A nanobody against a putative quinol monooxygenase

The target is a putative quinol monooxygenase from the Klebsiella/Raoultella group: MGMHVDLLVTLQPREDRVSELHESLLQLREASLAEPGCIDYRLGRAQSPCQKFYLSERWANEQALEKHEGMLHFIEGVQRIEACCLSVEIQKLVWSE

The starting nanobody, numbered sequentially along its chain, is: EVQLVESGGGLVQPGGSLRLSCAASGYTVSIRNTGWYRQAPGKGREFVAAILKNGGITYADSVKGRFTISRDNSKNTVYLQMNSLRAEDTAVYYCAAWELTTTLKLYWGQGTQVTVSS

In silico complex, binder last:
Amino acid sequence: MGMHVDLLVTLQPREDRVSELHESLLQLREASLAEPGCIDYRLGRAQSPCQKFYLSERWANEQALEKHEGMLHFIEGVQRIEACCLSVEIQKLVWSE
Amino acid sequence: EVQLVESGGGLVQPGGSLRLSCAASGYTVSIRNTGWYRQAPGKGREFVAAILKNGGITYADSVKGRFTISRDNSKNTVYLQMNSLRAEDTAVYYCAAWELTTTLKLYWGQGTQVTVSS
């Protein structure tokens, strides 16, 4: 019942697609935050010369995350995001108190 | 290795119908999420329809009510029934499969041409 789902997504952009990836992720964040099951959705960029991007997501439960994966804004963006990246890693986690 | 093979494209008059097939091969693991995208000349690739591993179905607004996605798990094949076709449906249609467990990985077919013309 109170079992939310936390994700950390690590995105390594292709060198010539950094701005395109950033724009796509901002659009995805905006639409995702409007979903009733989305508790939090943060986009971050590494401060050092590293060009990695990170998403920190919190979903109300597994069903909310499954619904997100079927939303039009996610499906429309998934091809562009994957094409802009060398890698995309997804990790479910439990935050320490 | 995962391969996706589309078939069923062709030339059709406005108002007509076509059924596209996407046959997956390679892994014997169940199809995860599968969808159709399309690309018209000079435009970006756009989403058409998807069927998720849990059976959930989503359509782009432009095709809702006219297109139907379905899946035959025993044949590892996804279908797109396209009815009431219009000139703006003209495009190369691509089947894509993706999995969102530990990485974002997309597998694409080579595409099948659909042309709607008088």

All structures and binding effects described here, however plausible, are computed rather than measured.

L104V is predicted to leave the binder about as potent at binding as the starting design, so leucine stays. In the binder's CDR3 loop, L104 lies against target V78, E82 and V88 and forms a backbone-to-backbone hydrogen bond with V88. The shorter valine still touches V88 but loses the rest, and the contacts do not explain why this costs so little.

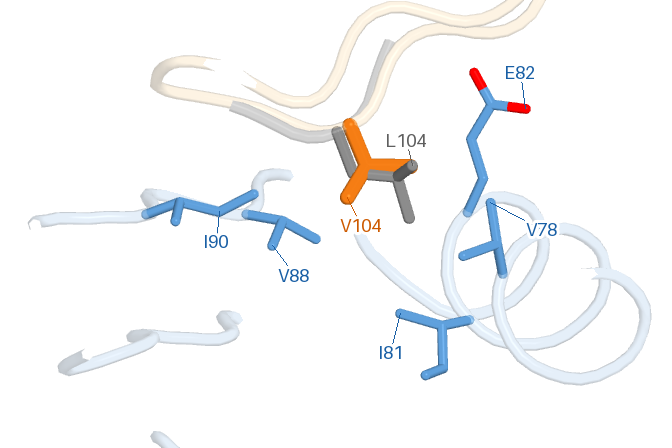
L104V near target V78, I81, E82, V88 and I90, with the old side chain gray, the new one orange and target residues blue. The close-ups each come from a single predicted structure, whose polar contacts are dashed; the description keeps to bonds found in a majority of the models.

For the T103Y mutant, predicted binding improves greatly, making it the best design so far. Threonine at this CDR3 position only grazes the target strand at V88, E89 and I90. Tyrosine rests against E89 and hydrogen-bonds to it, so the gain plausibly comes from a ring that reaches surface the small threonine leaves uncovered.

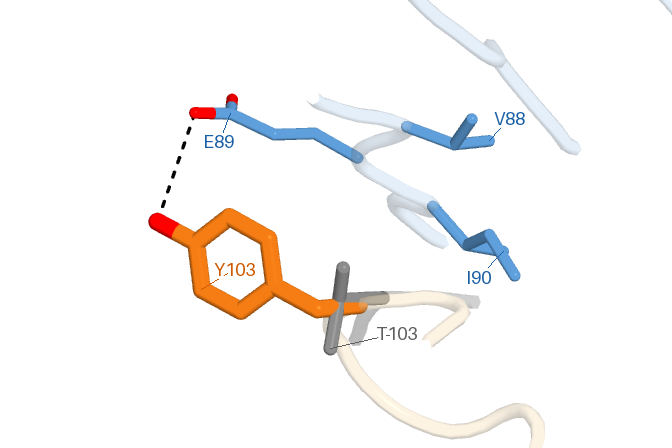
T103Y beside target V88, E89 and I90.

L100F makes the binder bind worse in the prediction and is dropped. Both leucine and phenylalanine at this CDR3 position touch target E69, F74 and I90. The rigid ring may fit less comfortably between helix and strand, though the unchanged partners offer no explanation.

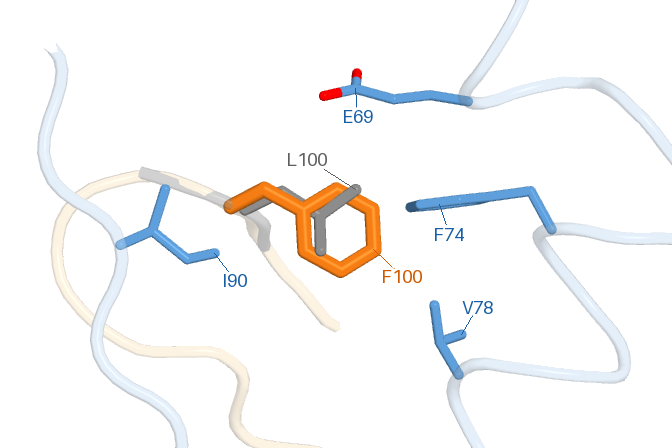
L100F among target E69, F74, V78 and I90.

The prediction for L106K places it far below the best design so far. The binder's L106, in CDR3, leans on Q79 and E82 of a target helix, whereas the lysine mutant cannot be placed reliably on the target. Lysine might seem a natural partner for glutamate, but the site probably prefers a nonpolar surface against the carbon stems of these polar residues.

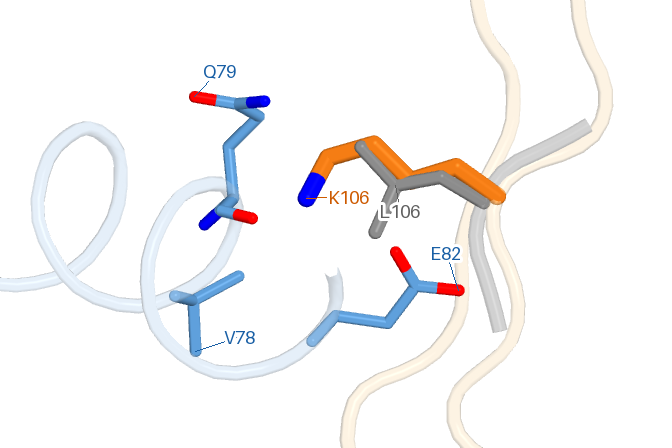
L106K laid onto the earlier design's pose, with target V78, Q79 and E82.

The Y59P mutant's computed affinity seems about the same as that of the best design so far, and the swap is not kept. Tyrosine and proline at this CDR2 position both merely brush target L72, which may be why so drastic a change matters little.

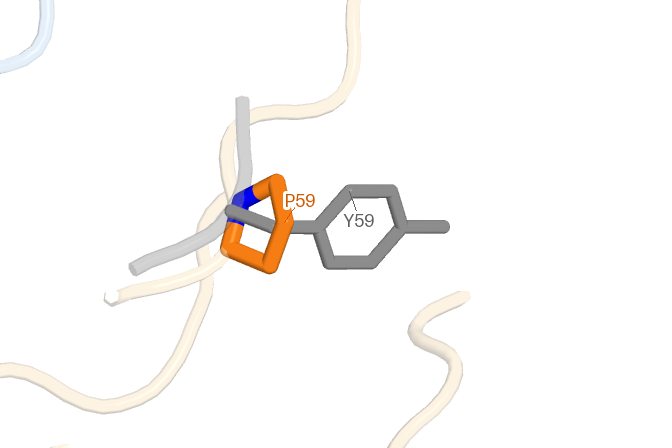
Y59P, with no target residue close enough to be drawn.

If L104R is made, the binder is expected to bind far worse. The mutant has no dependable modelled arrangement to compare with leucine's contacts at target V78, E82 and V88. Since valine is tolerated here, the likely trouble is a long, charged side chain beside two target valines, despite the nearby glutamate.

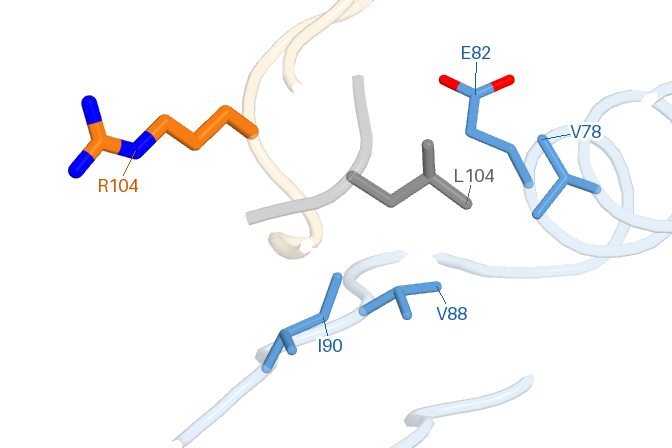
L104R laid onto the earlier design's pose, with target V78, E82, V88 and I90.

T102I is predicted to render the binder far less potent at binding than the best design so far. This CDR3 residue makes a backbone-to-backbone hydrogen bond with target I90 before and after the swap. Isoleucine is bulkier and lacks the hydroxyl, but the contacts leave the large loss unexplained.

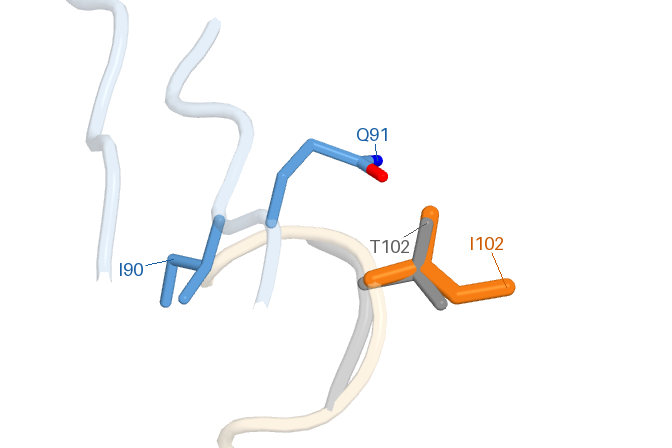
T102I beside target I90 and Q91.

For the L106Y mutant, modelled binding improves, and the swap joins T103Y in the best design so far. Tyrosine keeps leucine's contacts with target Q79 and E82 and adds a hydrogen bond to the Q79 backbone. Elsewhere, binder N54 now touches and hydrogen-bonds to target E66. A broad ring may cover the helix better than leucine does, although the new bonds could also contribute.

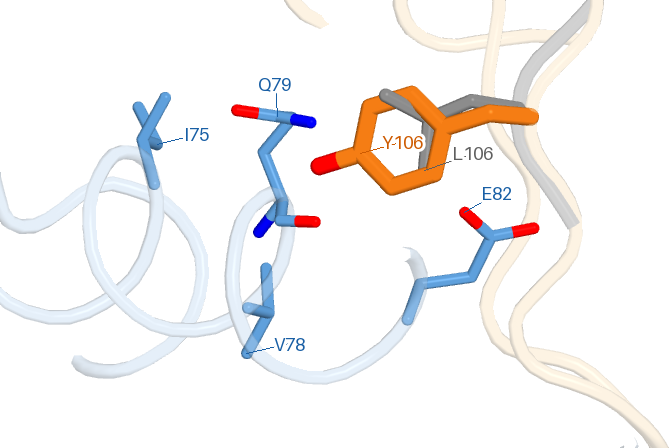
L106Y against target I75, V78, Q79 and E82.

Y103S makes the binder bind far worse, by prediction. Tyrosine, which at this stage rests on target E89 without the hydrogen bond, gives way to a serine with no lasting contact. The binder also shifts: its framework Y37 leaves target Q79 for L72, I75 and a hydrogen bond to the G70 backbone, while its F47 loses target L72 and I75. The ring at 103 thus appears to help hold the whole binder in register.

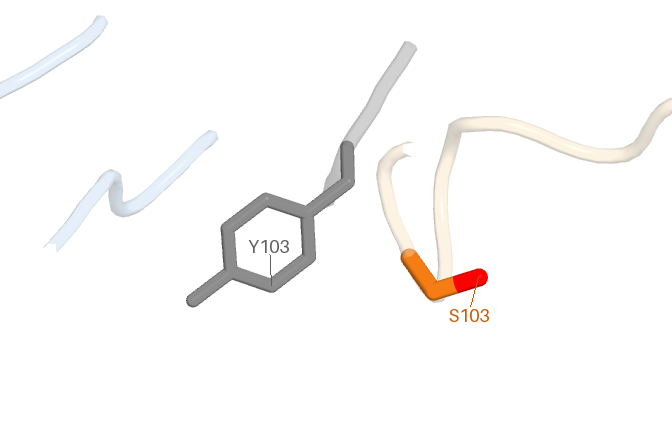
Y103S with the old binder laid onto the new pose and no target residue close enough to be drawn.

Computed binding places Y103W far below the best design so far. In place of tyrosine's contact with target E89, tryptophan meets target V9, L11, L55, F74, V78, I81, E82, V88 and I90, with the binder docked differently. The larger ring may favor this mostly hydrophobic patch at the expense of the original arrangement. More contacts for one residue need not make a better interface.

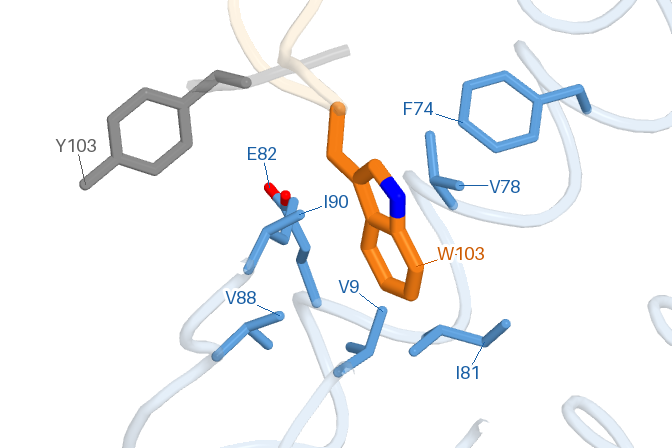
Y103W with the old binder laid onto the new pose, among target V9, F74, V78, I81, E82, V88 and I90.

The L100I mutant's predicted affinity appears to match that of the best design so far, and leucine is retained. Both isomers sit against target E69 and F74. Taken with the phenylalanine result, this suggests that a medium aliphatic side chain suits the site, whatever its branching.

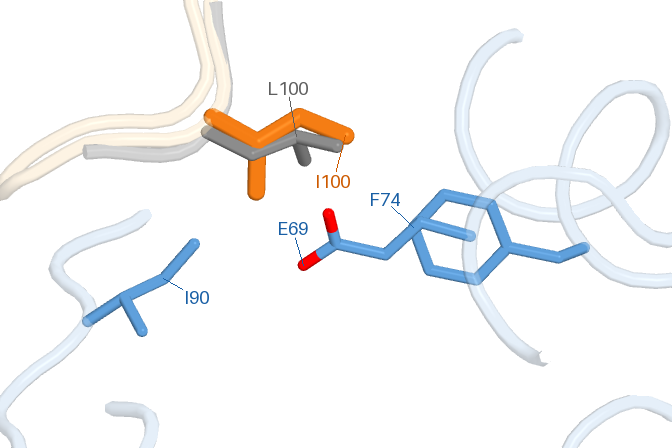
L100I near target E69, F74 and I90.

If T102P is made, the binder is predicted to bind better, and the swap is carried forward with both tyrosines. The backbone hydrogen bond with target I90 survives, since proline, though it has no amide hydrogen, can accept a bond through its carbonyl. Binder T101 gains contact with I90, while binder N54 no longer rests against target E66. Proline may stiffen the loop in a shape that fits the target strand.

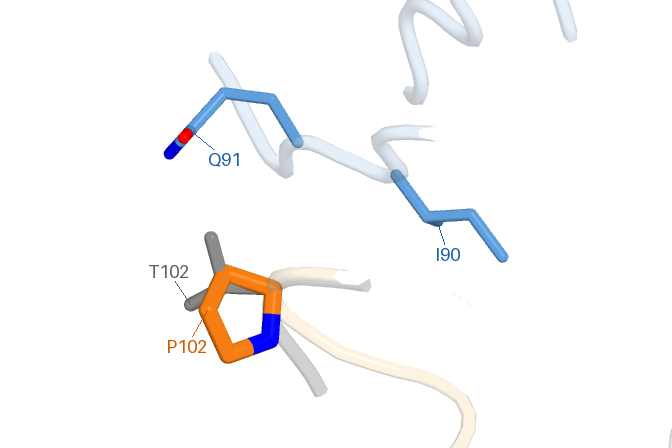
T102P beside target I90 and Q91.

P102A is expected to render the binder less potent at binding, so proline stays. Alanine preserves the backbone bond with target I90, but binder T101 loses its contact there, and a new backbone hydrogen bond from binder Y106 to target E82 apparently does not compensate. This fits a benefit from proline's rigidity more than from small size alone.

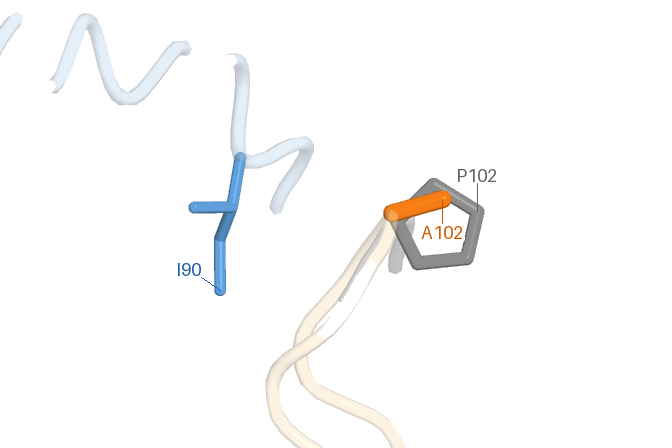
P102A beside target I90.

For the N54S mutant, predicted binding is essentially unchanged, and the swap is not adopted. Both asparagine and serine at this CDR2 position only skim target E66, suggesting that this edge of the interface now contributes little.

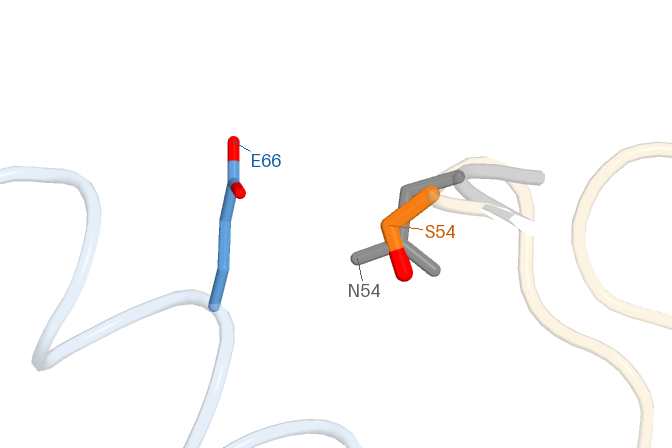
N54S near target E66.

Y103T, which restores the starting residue, makes the modelled binding far worse. The contact with target E89 disappears, and threonine finds no stable partner. The gains at binder positions 102 and 106 evidently cannot stand in for the ring.

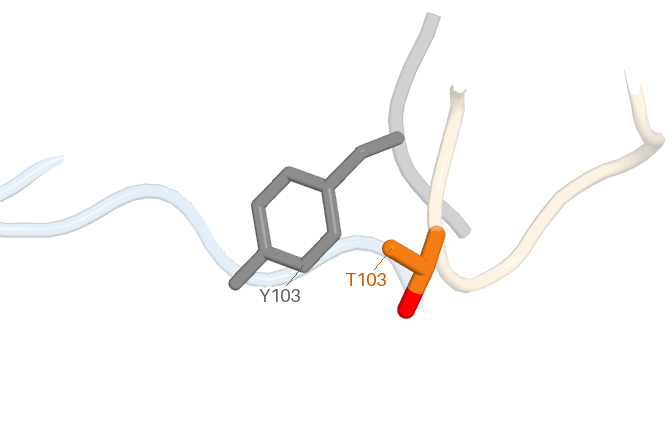
Y103T with the old binder laid onto the new pose and no target residue near enough to be drawn.

The prediction for Y103N puts it far below the best design so far. Asparagine also gives up target E89 and makes no persistent contact elsewhere. As with serine and threonine, the ability to hydrogen-bond seems of little use without tyrosine's reach and flat surface.

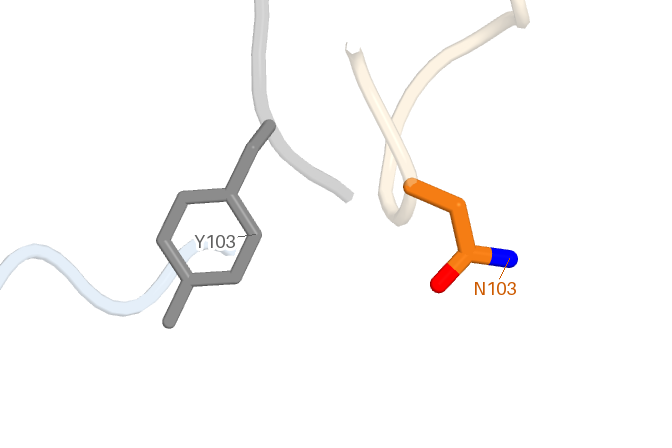
Y103N with the old binder laid onto the new pose and no target residue within drawing range.

The Y103F mutant's computed affinity seems about equal to that of the best design so far, which keeps its tyrosine. Phenylalanine lies against target E89 just as tyrosine does. Because only the hydroxyl is removed, the swap points to the ring as the useful part.

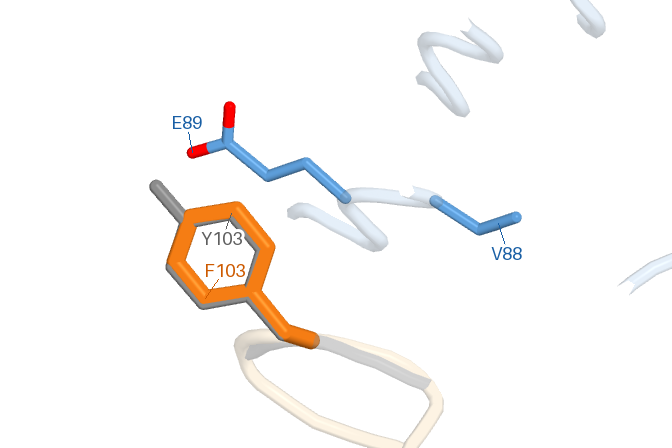
Y103F beside target V88 and E89.

If Y106D is made, the binder is expected to bind far worse. Tyrosine covers target Q79 and E82, while the aspartate mutant yields no trustworthy placement. Loss of the ring and repulsion from E82 are both plausible causes, but lysine also fares badly here, so charge of either sign seems a poor substitute for nonpolar surface.

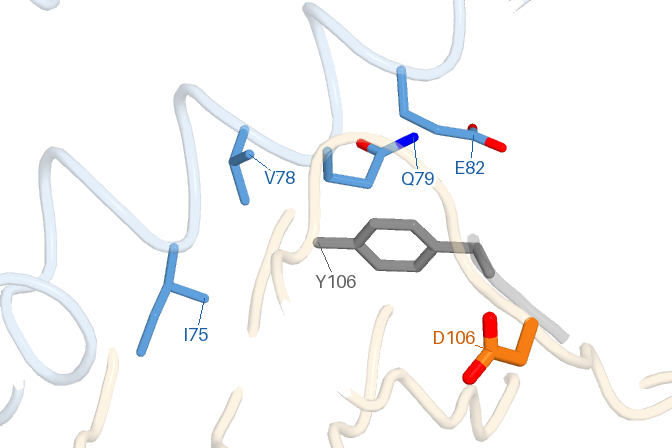
Y106D laid onto the earlier design's pose, with target I75, V78, Q79 and E82.

Y106F is predicted to leave the binder about equally potent at binding, and tyrosine remains. Phenylalanine keeps target Q79 and E82, adds V78 and makes a backbone hydrogen bond to E82, while binder W98 gains contact with target I75. Tyrosine's earlier bond to Q79 is already absent before this swap, so here too the ring probably matters more than the hydroxyl.

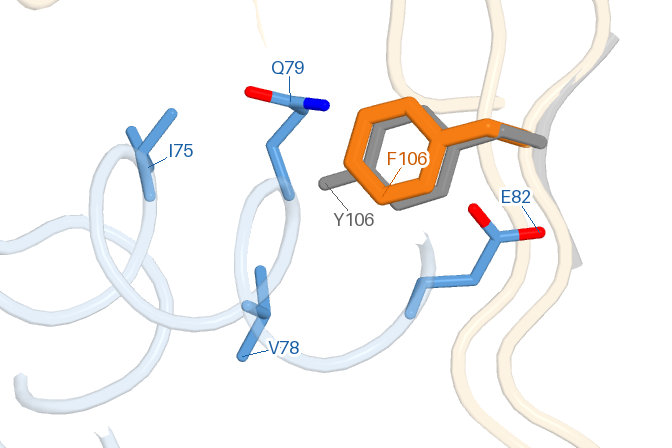
Y106F against target I75, V78, Q79 and E82.

The best design overall is T102P/T103Y/L106Y, which has a confidently modelled interface and is predicted to bind far better than the start: EVQLVESGGGLVQPGGSLRLSCAASGYTVSIRNTGWYRQAPGKGREFVAAILKNGGITYADSVKGRFTISRDNSKNTVYLQMNSLRAEDTAVYYCAAWELTPYLKYYWGQGTQVTVSS

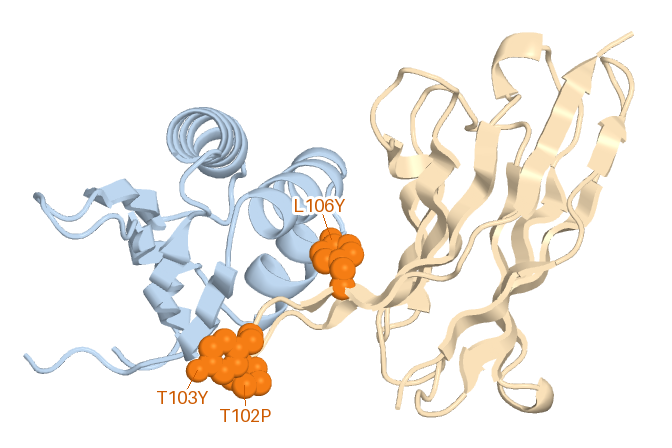
The whole final complex, with the target pale blue, the binder pale orange and the T102P/T103Y/L106Y side chains as orange spheres.

Against this target, the predictions favor a CDR3 that spans the helical surface around V78, Q79 and E82 and the strand from V88 to I90. Binder position 103 does best with tyrosine or phenylalanine against target E89, and position 106 with either ring against target Q79 and E82. Proline is preferred at binder position 102, where the backbone pairs with target I90. Aliphatic residues suit binder positions 100 (leucine or isoleucine, by target E69 and F74) and 104 (leucine or valine, by target V88). The binder's Y37, F47, T58 and W108 complete the helical contact and its T101 touches the strand, though their preferences are untested.

The predictions disfavor small polar residues or tryptophan at binder position 103, isoleucine at 102, phenylalanine at 100, arginine at 104, and lysine or aspartate at 106. Although the target site is rich in glutamates, the modelled gains come from uncharged side chains of suitable size and shape.